The binder covered a largely helical, hydrophobic surface on a transcription factor domain-containing protein from Penicillium digitatum. The target sequence may represent a single domain of that protein. All structures were modeled and all outcomes computed, so every effect on binding is a prediction rather than a measurement.

Target sequence: MIVSIVSAMMRYCVMAQLHLAESEPQVPNPTFSLEIQTRRRVFWSAYALDRFISWIYHIPNNIIDEHISVEVIHFSITQH

Starting binder sequence: PSRLEKQLRTLLILANIFMAAGGGKPSKKTKNQLKNIVDNIFDGMPSDAIKTAKKMKNSGKFSKDIEDMIDEVISLLKMLQ

A model of the two together, with the target as the first chain:
């Protein structure tokens, strides 16, 4: 069950193109865009779960790094 | 939050412990402990998951930051009981 849930989460991210930098809305300041930072956080959370579950159960990852172009989460003290 | 939401929050913290421990390559013992916690969460046995999480914390092998994450896992697991 958990393997299926994590795989579906990654599938949904890919269908919504959250793994692709070119899919992001063009905004003047992405660092302060709630939409952009939420998109990135959703994808990288799914990525962390995918890598962890794949490691635990000795199964292939649902996405390869070569297909990922979205920027990592940018942490700013002023954003917390 | 729903039972599923608590389970997924716990899983994400465990994933972060995995990434932090051993530079993303934790020992076989740590892997088995993490797997035990995950299995017990989704098999409806949070008490057994808590026992393993406490054993991990009390091993003394992890940094304070990782021990704080284990404490957060234990707190969430107690809510699942």
């Amino acid at each position: 069950m958990i393997v299926s849930i994590v795989s579906a989460m990654m599938r949904y991210c890919v269908m919504a193109q959250l793994h692709l930098a070119e899919s992001e809305p063009q905004v003047p300041n992405p660092t302060f865009s709630l939409e952009i930072q939420t998109r990135r956080r959703v994808f990288w959370s799914a990525y962390a779960l995918d890598r962890f579950i794949s490691w635990i159960y000795h199964i292939p990852n649902n996405i390869i790094d070569e297909h990922i172009s979205v920027e990592v989460i940018h942490f700013s003290i002023t954003q917390h | 939050p729903s039972r599923l939401e608590k389970q997924l929050r716990t899983l994400l913290i465990l994933a972060n412990i995995f990434m932090a421990a051993g530079g993303g390559k934790p020992s076989k013992k740590t892997k088995n402990q993490l797997k035990n916690i995950v299995d017990n969460i989704f098999d409806g046995m949070p008490s057994d998951a808590i026992k393993t999480a406490k054993k991990m914390k009390n091993s003394g092998k992890f940094s304070k930051d990782i021990e704080d994450m284990i404490d957060e896992v234990i707190s969430l697991l107690k809510m699942l009981q």

Helix 1 of the binder lay against target I2, S45, A48, L49, F52, I53 and W55. The following loop reached target W55, and helix 2 met target I2, F52, W55, I56 and Y57. Each mutant was built from, and compared with, the working design, meaning the best sequence up to that point.

## Mutant 1: position 6

Changing K to I at position 6 left the predicted affinity essentially unchanged. Neither side chain made steady contact with the target from this spot on helix 1, and the mutation was not kept.

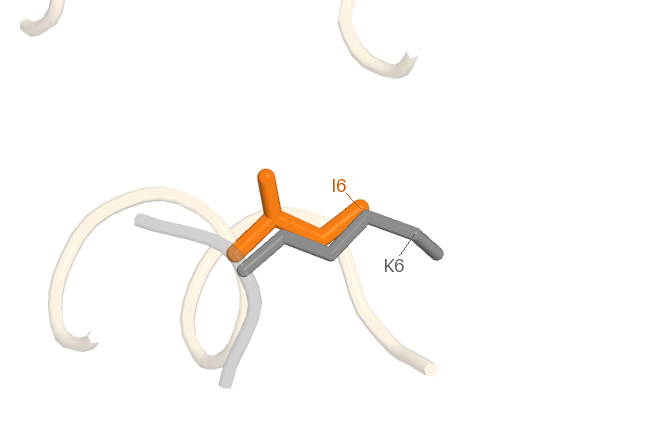
K to I at position 6, with no target residue close enough to draw; close-ups show the old side chain in gray, the new one in orange and target residues in blue. These views use one predicted model apiece and draw its polar contacts as dashes; some don't hold up in repeat predictions, and the text doesn't count them.

## Mutant 2: position 79

M to K at position 79 was computed to be favorable, and this mutant became the working design. Neither residue, in helix 4, had a steady target contact, so the interface did not explain the gain. Lysine may simply have suited the binder's own surface better.

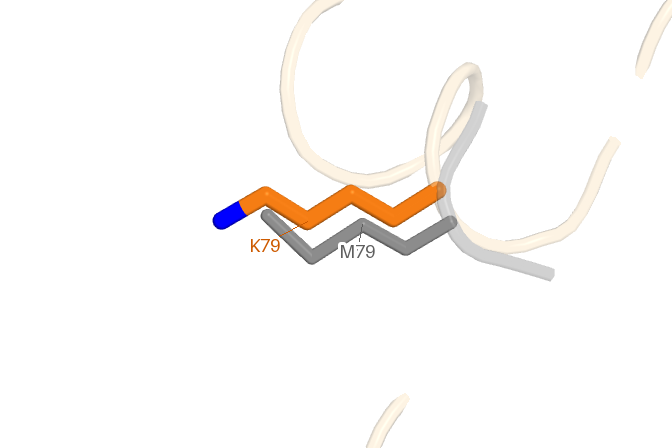
M to K at position 79, with no target residue in range.

## Mutant 3: positions 8 and 68

Combining L to F at position 8 with D to K at position 68 gave a predicted loss. In helix 1, L8 had only grazed target I2 and I5, whereas the larger F8 packed against both. Position 68, in helix 4, stayed clear of the target. The added packing did not account for the result, and neither mutation was retained.

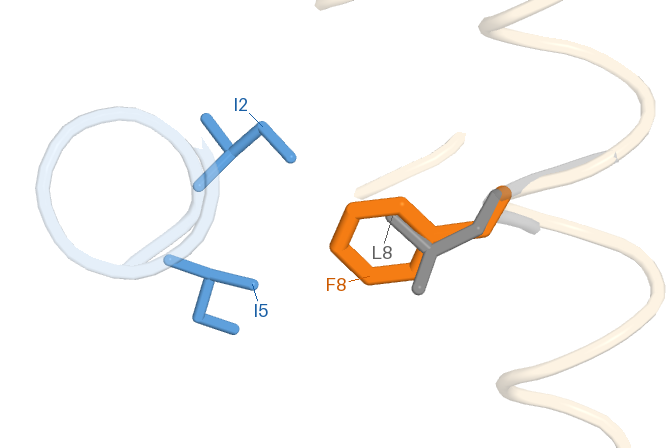
L to F at position 8, beside target I2 and I5.

## Mutant 4: position 8

On its own, L to F at position 8 was expected to reduce affinity sharply and was set aside. The ring again rested on target I2 and I5, so closer contact was not sufficient for a gain. The milder loss in mutant 3 suggested that K68 had partly offset the cost.

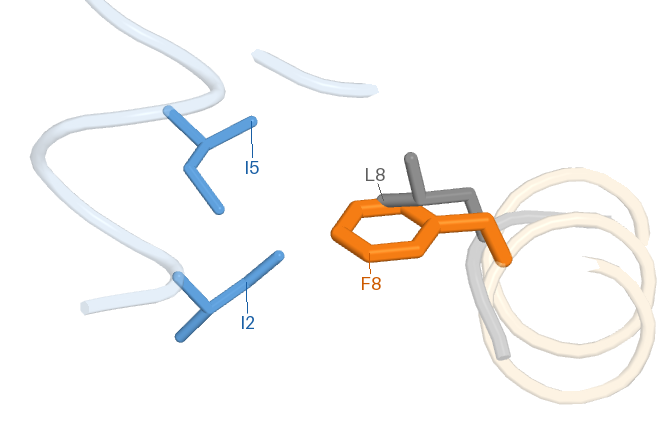
L to F at position 8, with target I2 and I5.

## Mutant 5: position 6

With K79 now present, K to I at position 6 was computed to be unfavorable and was dropped. The position still made no steady contact, but helix 2 loosened: binder K31 lost its hydrogen bond to the backbone of target W55, and binder K35 and D39 let go of target Y57. The contrast with mutant 1 suggested an indirect effect that depended on the surrounding sequence.

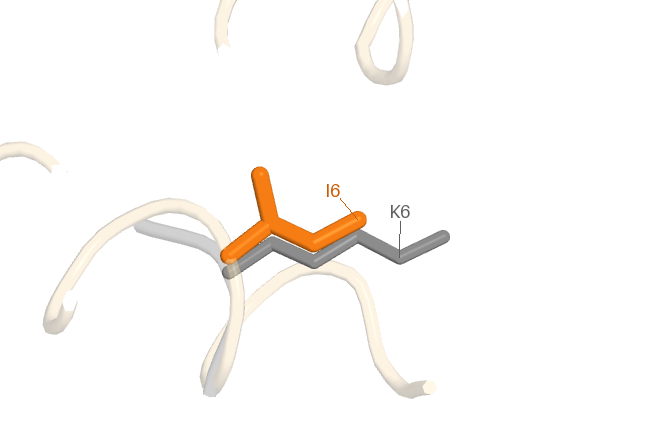
K to I at position 6, with no target residue nearby.

## Mutant 6: positions 12 and 35

A large predicted loss followed L to H at position 12 together with K to Y at position 35. Binder L12 had packed against target S45 and L49, and binder K35 against target I56 and Y57. The mutant could not be placed reliably on the target and was discarded. Either a polar histidine beside L49 or a bulky ring at position 35 could have been responsible.

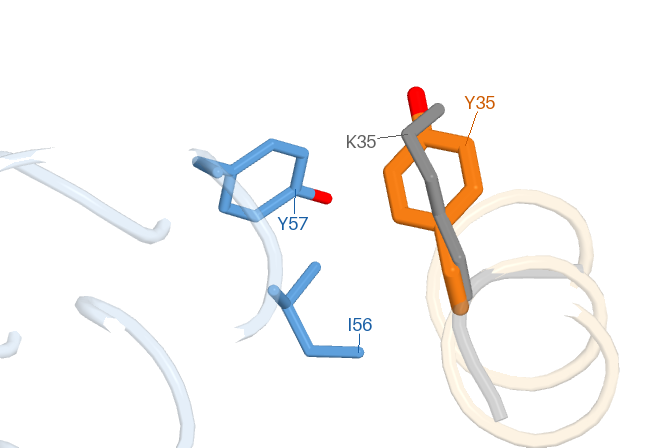
K to Y at position 35, overlaid on the earlier design's pose, with target I56 and Y57.

## Mutant 7: positions 4 and 42

L to H at position 4, paired with F to L at position 42, was expected to reduce affinity, and neither was kept. H4 gave up the light contact of L4 with target I5. In helix 2, F42 had packed on target I2, but the smaller L42 only brushed target I2 and Y57. Binder L11 also lost target L49, F52 and I53, suggesting that changes at the edge had unsettled the center.

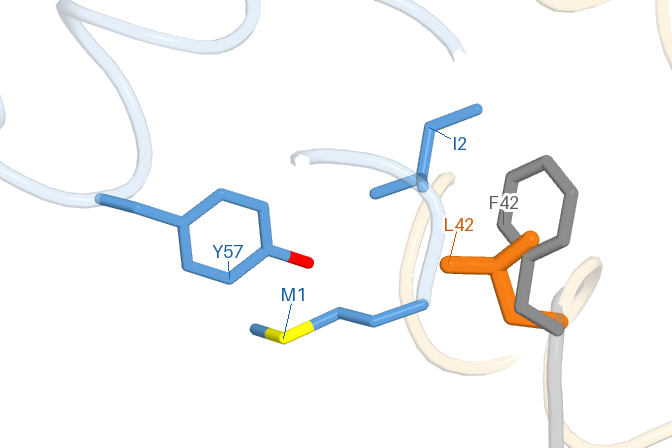
F to L at position 42, with target M1, I2 and Y57.

## Mutant 8: positions 8 and 26

L to F at position 8 with P to L at position 26 produced a predicted gain, and both entered the working design. F8 packed on target I2 and I5 as in earlier mutants, while L26 took over the proline's contact with target W55. Since F8 alone had been strongly unfavorable, L26 made the difference in this background, perhaps by letting the loop settle better against the tryptophan. L26 was not tested without F8.

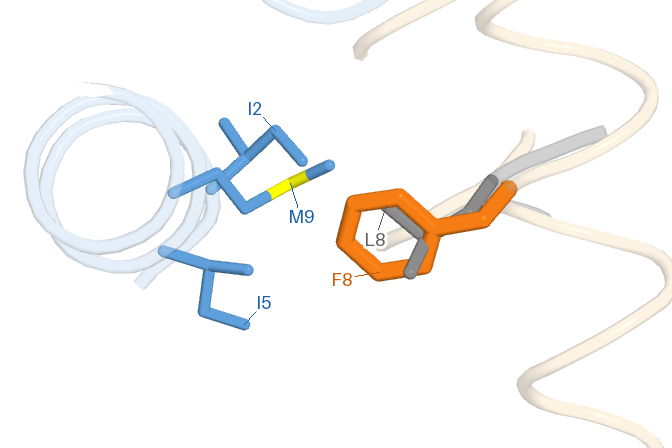
L to F at position 8, with target I2, I5 and M9.

## Mutant 9: positions 14 and 42

The combination of L to E at position 14 and F to Y at position 42 was computed to be strongly unfavorable and was rejected. Binder L14 had lain against target F52 and binder F42 against target I2, but the mutant had no dependable pose. A carboxylate in a hydrophobic patch was a plausible cause, although the tyrosine hydroxyl could also have contributed.

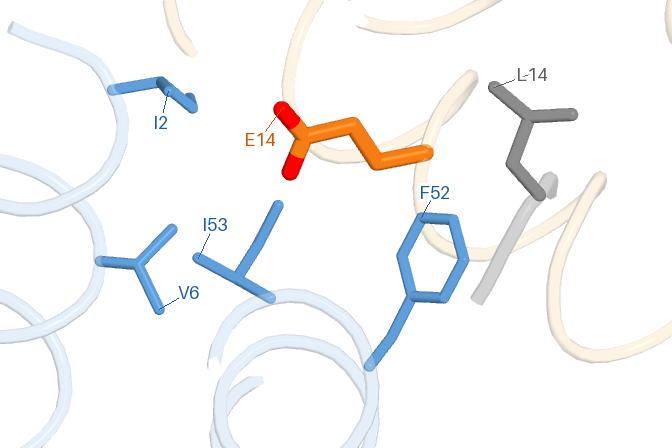
L to E at position 14, overlaid on the earlier design's pose, with target I2, V6, F52 and I53.

## Mutant 10: position 18

F to L at position 18 brought a large predicted loss and was not carried forward. From helix 1, F18 had packed against target R51, F52 and W55; with leucine, no reliable binding arrangement emerged. Hydrophobicity alone appeared insufficient here, probably because these large side chains needed a broad, flat ring as a partner.

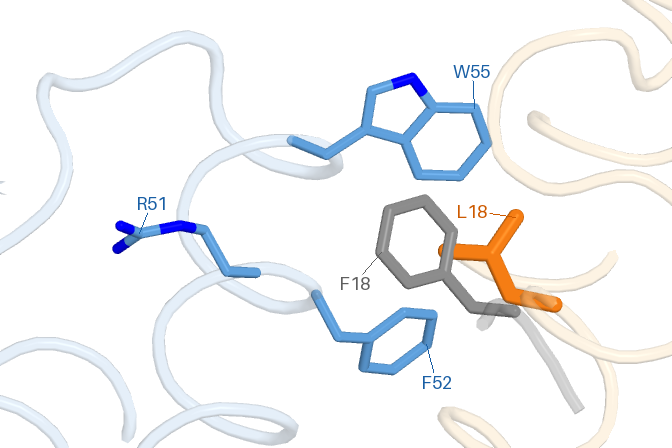
F to L at position 18, with target R51, F52 and W55.

## Mutant 11: positions 16 and 39

Together, N to S at position 16 and D to I at position 39 were expected to reduce affinity greatly, so the working design stood. S16 lost the asparagine's marginal contact with target A48. I39, which has no polar side-chain group, gave up the aspartate's hydrogen bond to target Y57, and binder L11 slipped off target I53. The missing bond was a likely contributor, but the mutations were not separated.

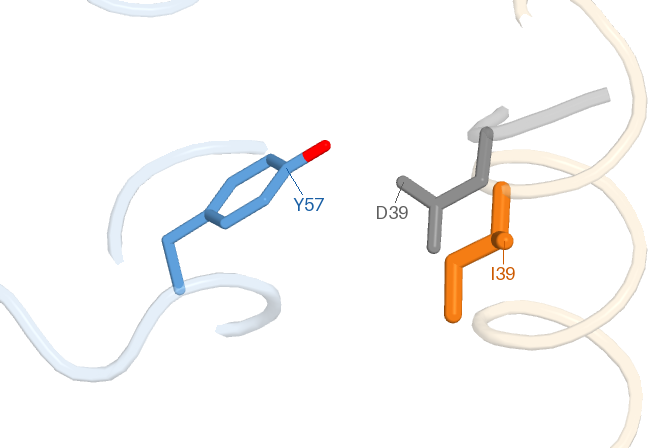
D to I at position 39, near target Y57.

## Mutant 12: positions 18 and 65

Pairing F to L at position 18 with D to K at position 65 was computed to be highly unfavorable, and the pair was discarded. As in mutant 10, removing the ring from target R51, F52 and W55 left no credible pose. Reversing the charge at position 65, a helix 4 site that had made no steady target contact, did not compensate.

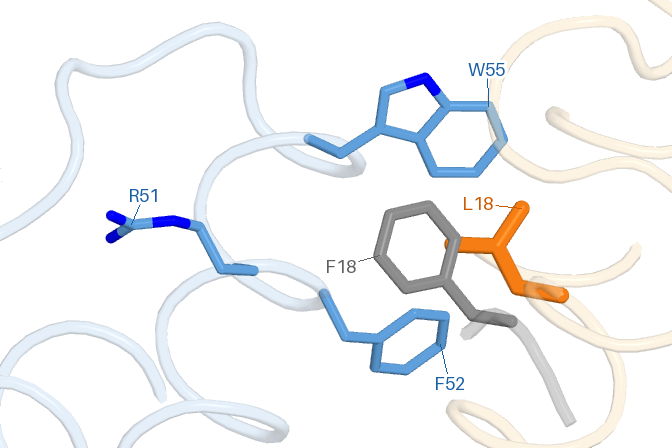
F to L at position 18, alongside target R51, F52 and W55.

## Mutant 13: position 35

K to L at position 35 resulted in a large predicted loss and was not adopted. Leucine packed against target I56 and Y57 just as lysine had, so the contacts offered no explanation. Lysine's long, flexible chain and charged tip may have suited this edge of the interface better.

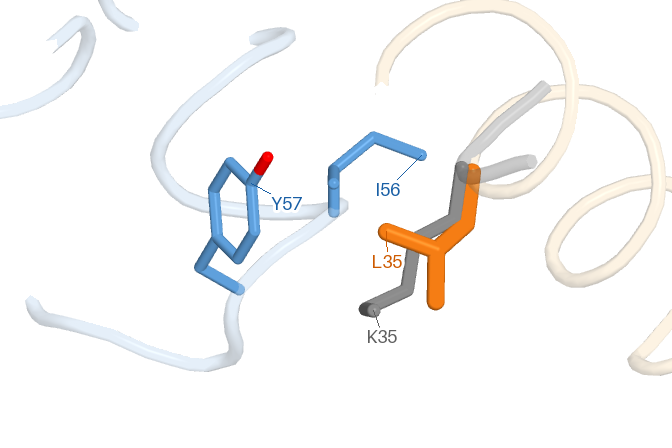
K to L at position 35, with target I56 and Y57.

## Mutant 14: positions 11 and 26

L to R at position 11 with L to V at position 26 was expected to reduce affinity severely and was rejected. Binder L11 had nestled among target I2, L49, F52 and I53, of which arginine kept only I2. V26 still met target W55. Binder F8 shifted from target I2 and I5 to M9 and L49, and binder K31 lost its hydrogen bond to the target W55 backbone. A charge in the hydrophobic center probably displaced the binder, though valine's share was unknown.

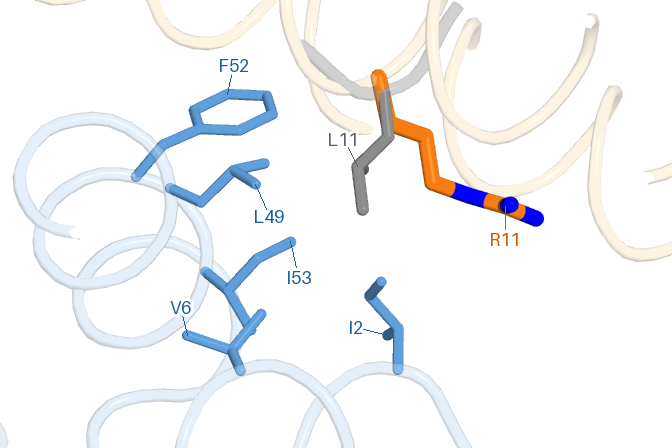
L to R at position 11, with target I2, V6, L49, F52 and I53.

## Mutant 15: positions 14 and 24

A predicted loss accompanied L to I at position 14 and G to A at position 24, and neither was retained. I14 preserved the packing on target F52, and A24, like the loop glycine, only skimmed target W55. However, binder K35 and D39 both lost target Y57. Altered branching or a stiffer loop may have shifted helix 2.

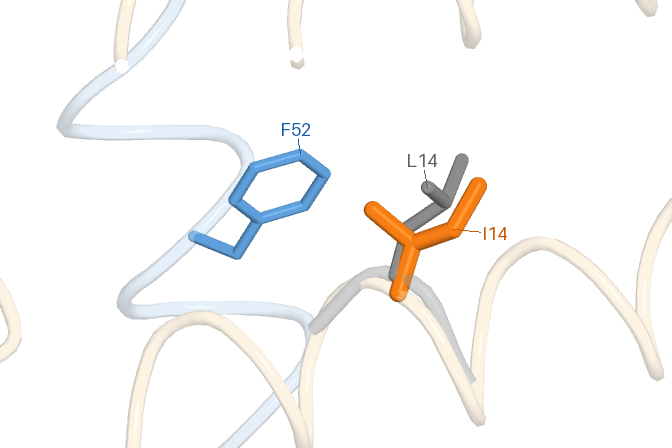
L to I at position 14, beside target F52.

## Mutant 16: positions 35 and 42

K to V at position 35 plus F to K at position 42 was computed to be unfavorable and was dropped. The shorter V35 kept target I56 but not Y57, while K42 left target I2 and only grazed target Y57. Binder V38 gained target I56, but binder F8 lost target I2 and binder L11 lost target L49 and F52. As in mutant 7, this suggested that F42 helped keep helix 1 seated, although it was never mutated alone.

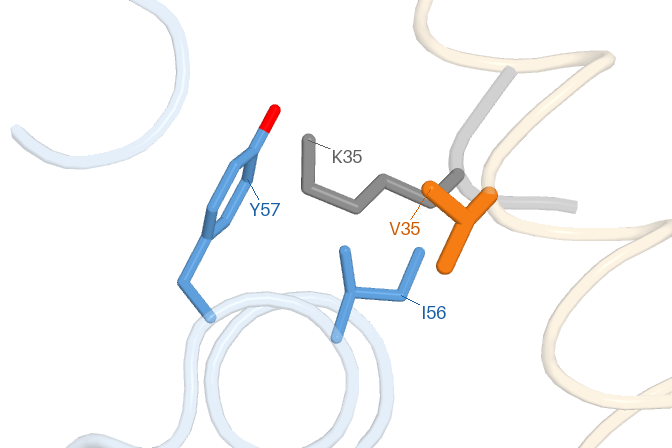
K to V at position 35, with target I56 and Y57.

## Mutant 17: position 23

G to Y at position 23 was computed to be about neutral and was not kept. The loop glycine had lightly touched target W55, and tyrosine formed no steady contact, so its ring added no lasting packing.

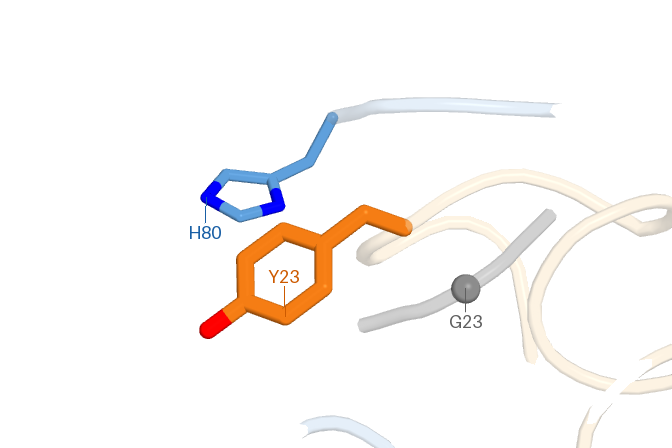
G to Y at position 23, with target H80.

## The resulting design

Mutant 8 was the best design overall, with a large predicted gain over the start and a confidently modeled interface. It carried L to F at position 8, P to L at position 26 and M to K at position 79.

Final binder sequence: PSRLEKQFRTLLILANIFMAAGGGKLSKKTKNQLKNIVDNIFDGMPSDAIKTAKKMKNSGKFSKDIEDMIDEVISLLKKLQ

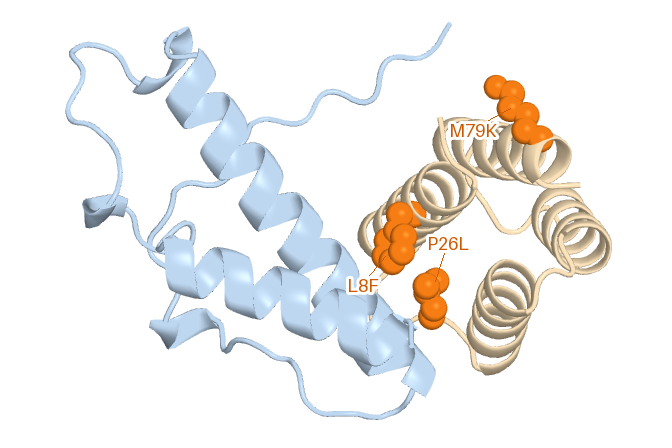
The final complex, with the target in pale blue, the binder in pale orange and the side chains that differ from the start as orange spheres.

## What the target wanted from a binder

The predictions favored a hydrophobic helix face against target I2, L49, F52 and I53, supplied by binder L11, L12, L14 and A15 and supported by L34 and V38 on helix 2. They favored aromatic rings at binder position 18, against target R51, F52 and W55, and, less certainly, at position 42, against target I2. Binder F8 on target I2 and I5 was favorable only in combination with L26 on target W55.

At the rim, the models favored polar side chains: binder K31 hydrogen-bonded to target H58 and the W55 backbone, K35 lying along target I56 and Y57, and D39 hydrogen-bonded to target Y57. They disfavored shrinking F18 or replacing K35 with leucine and, on the evidence of paired mutations, putting charged or polar residues in the hydrophobic center or removing D39. Added contact alone did not ensure a predicted gain, and positions away from the target could still shift the outcome.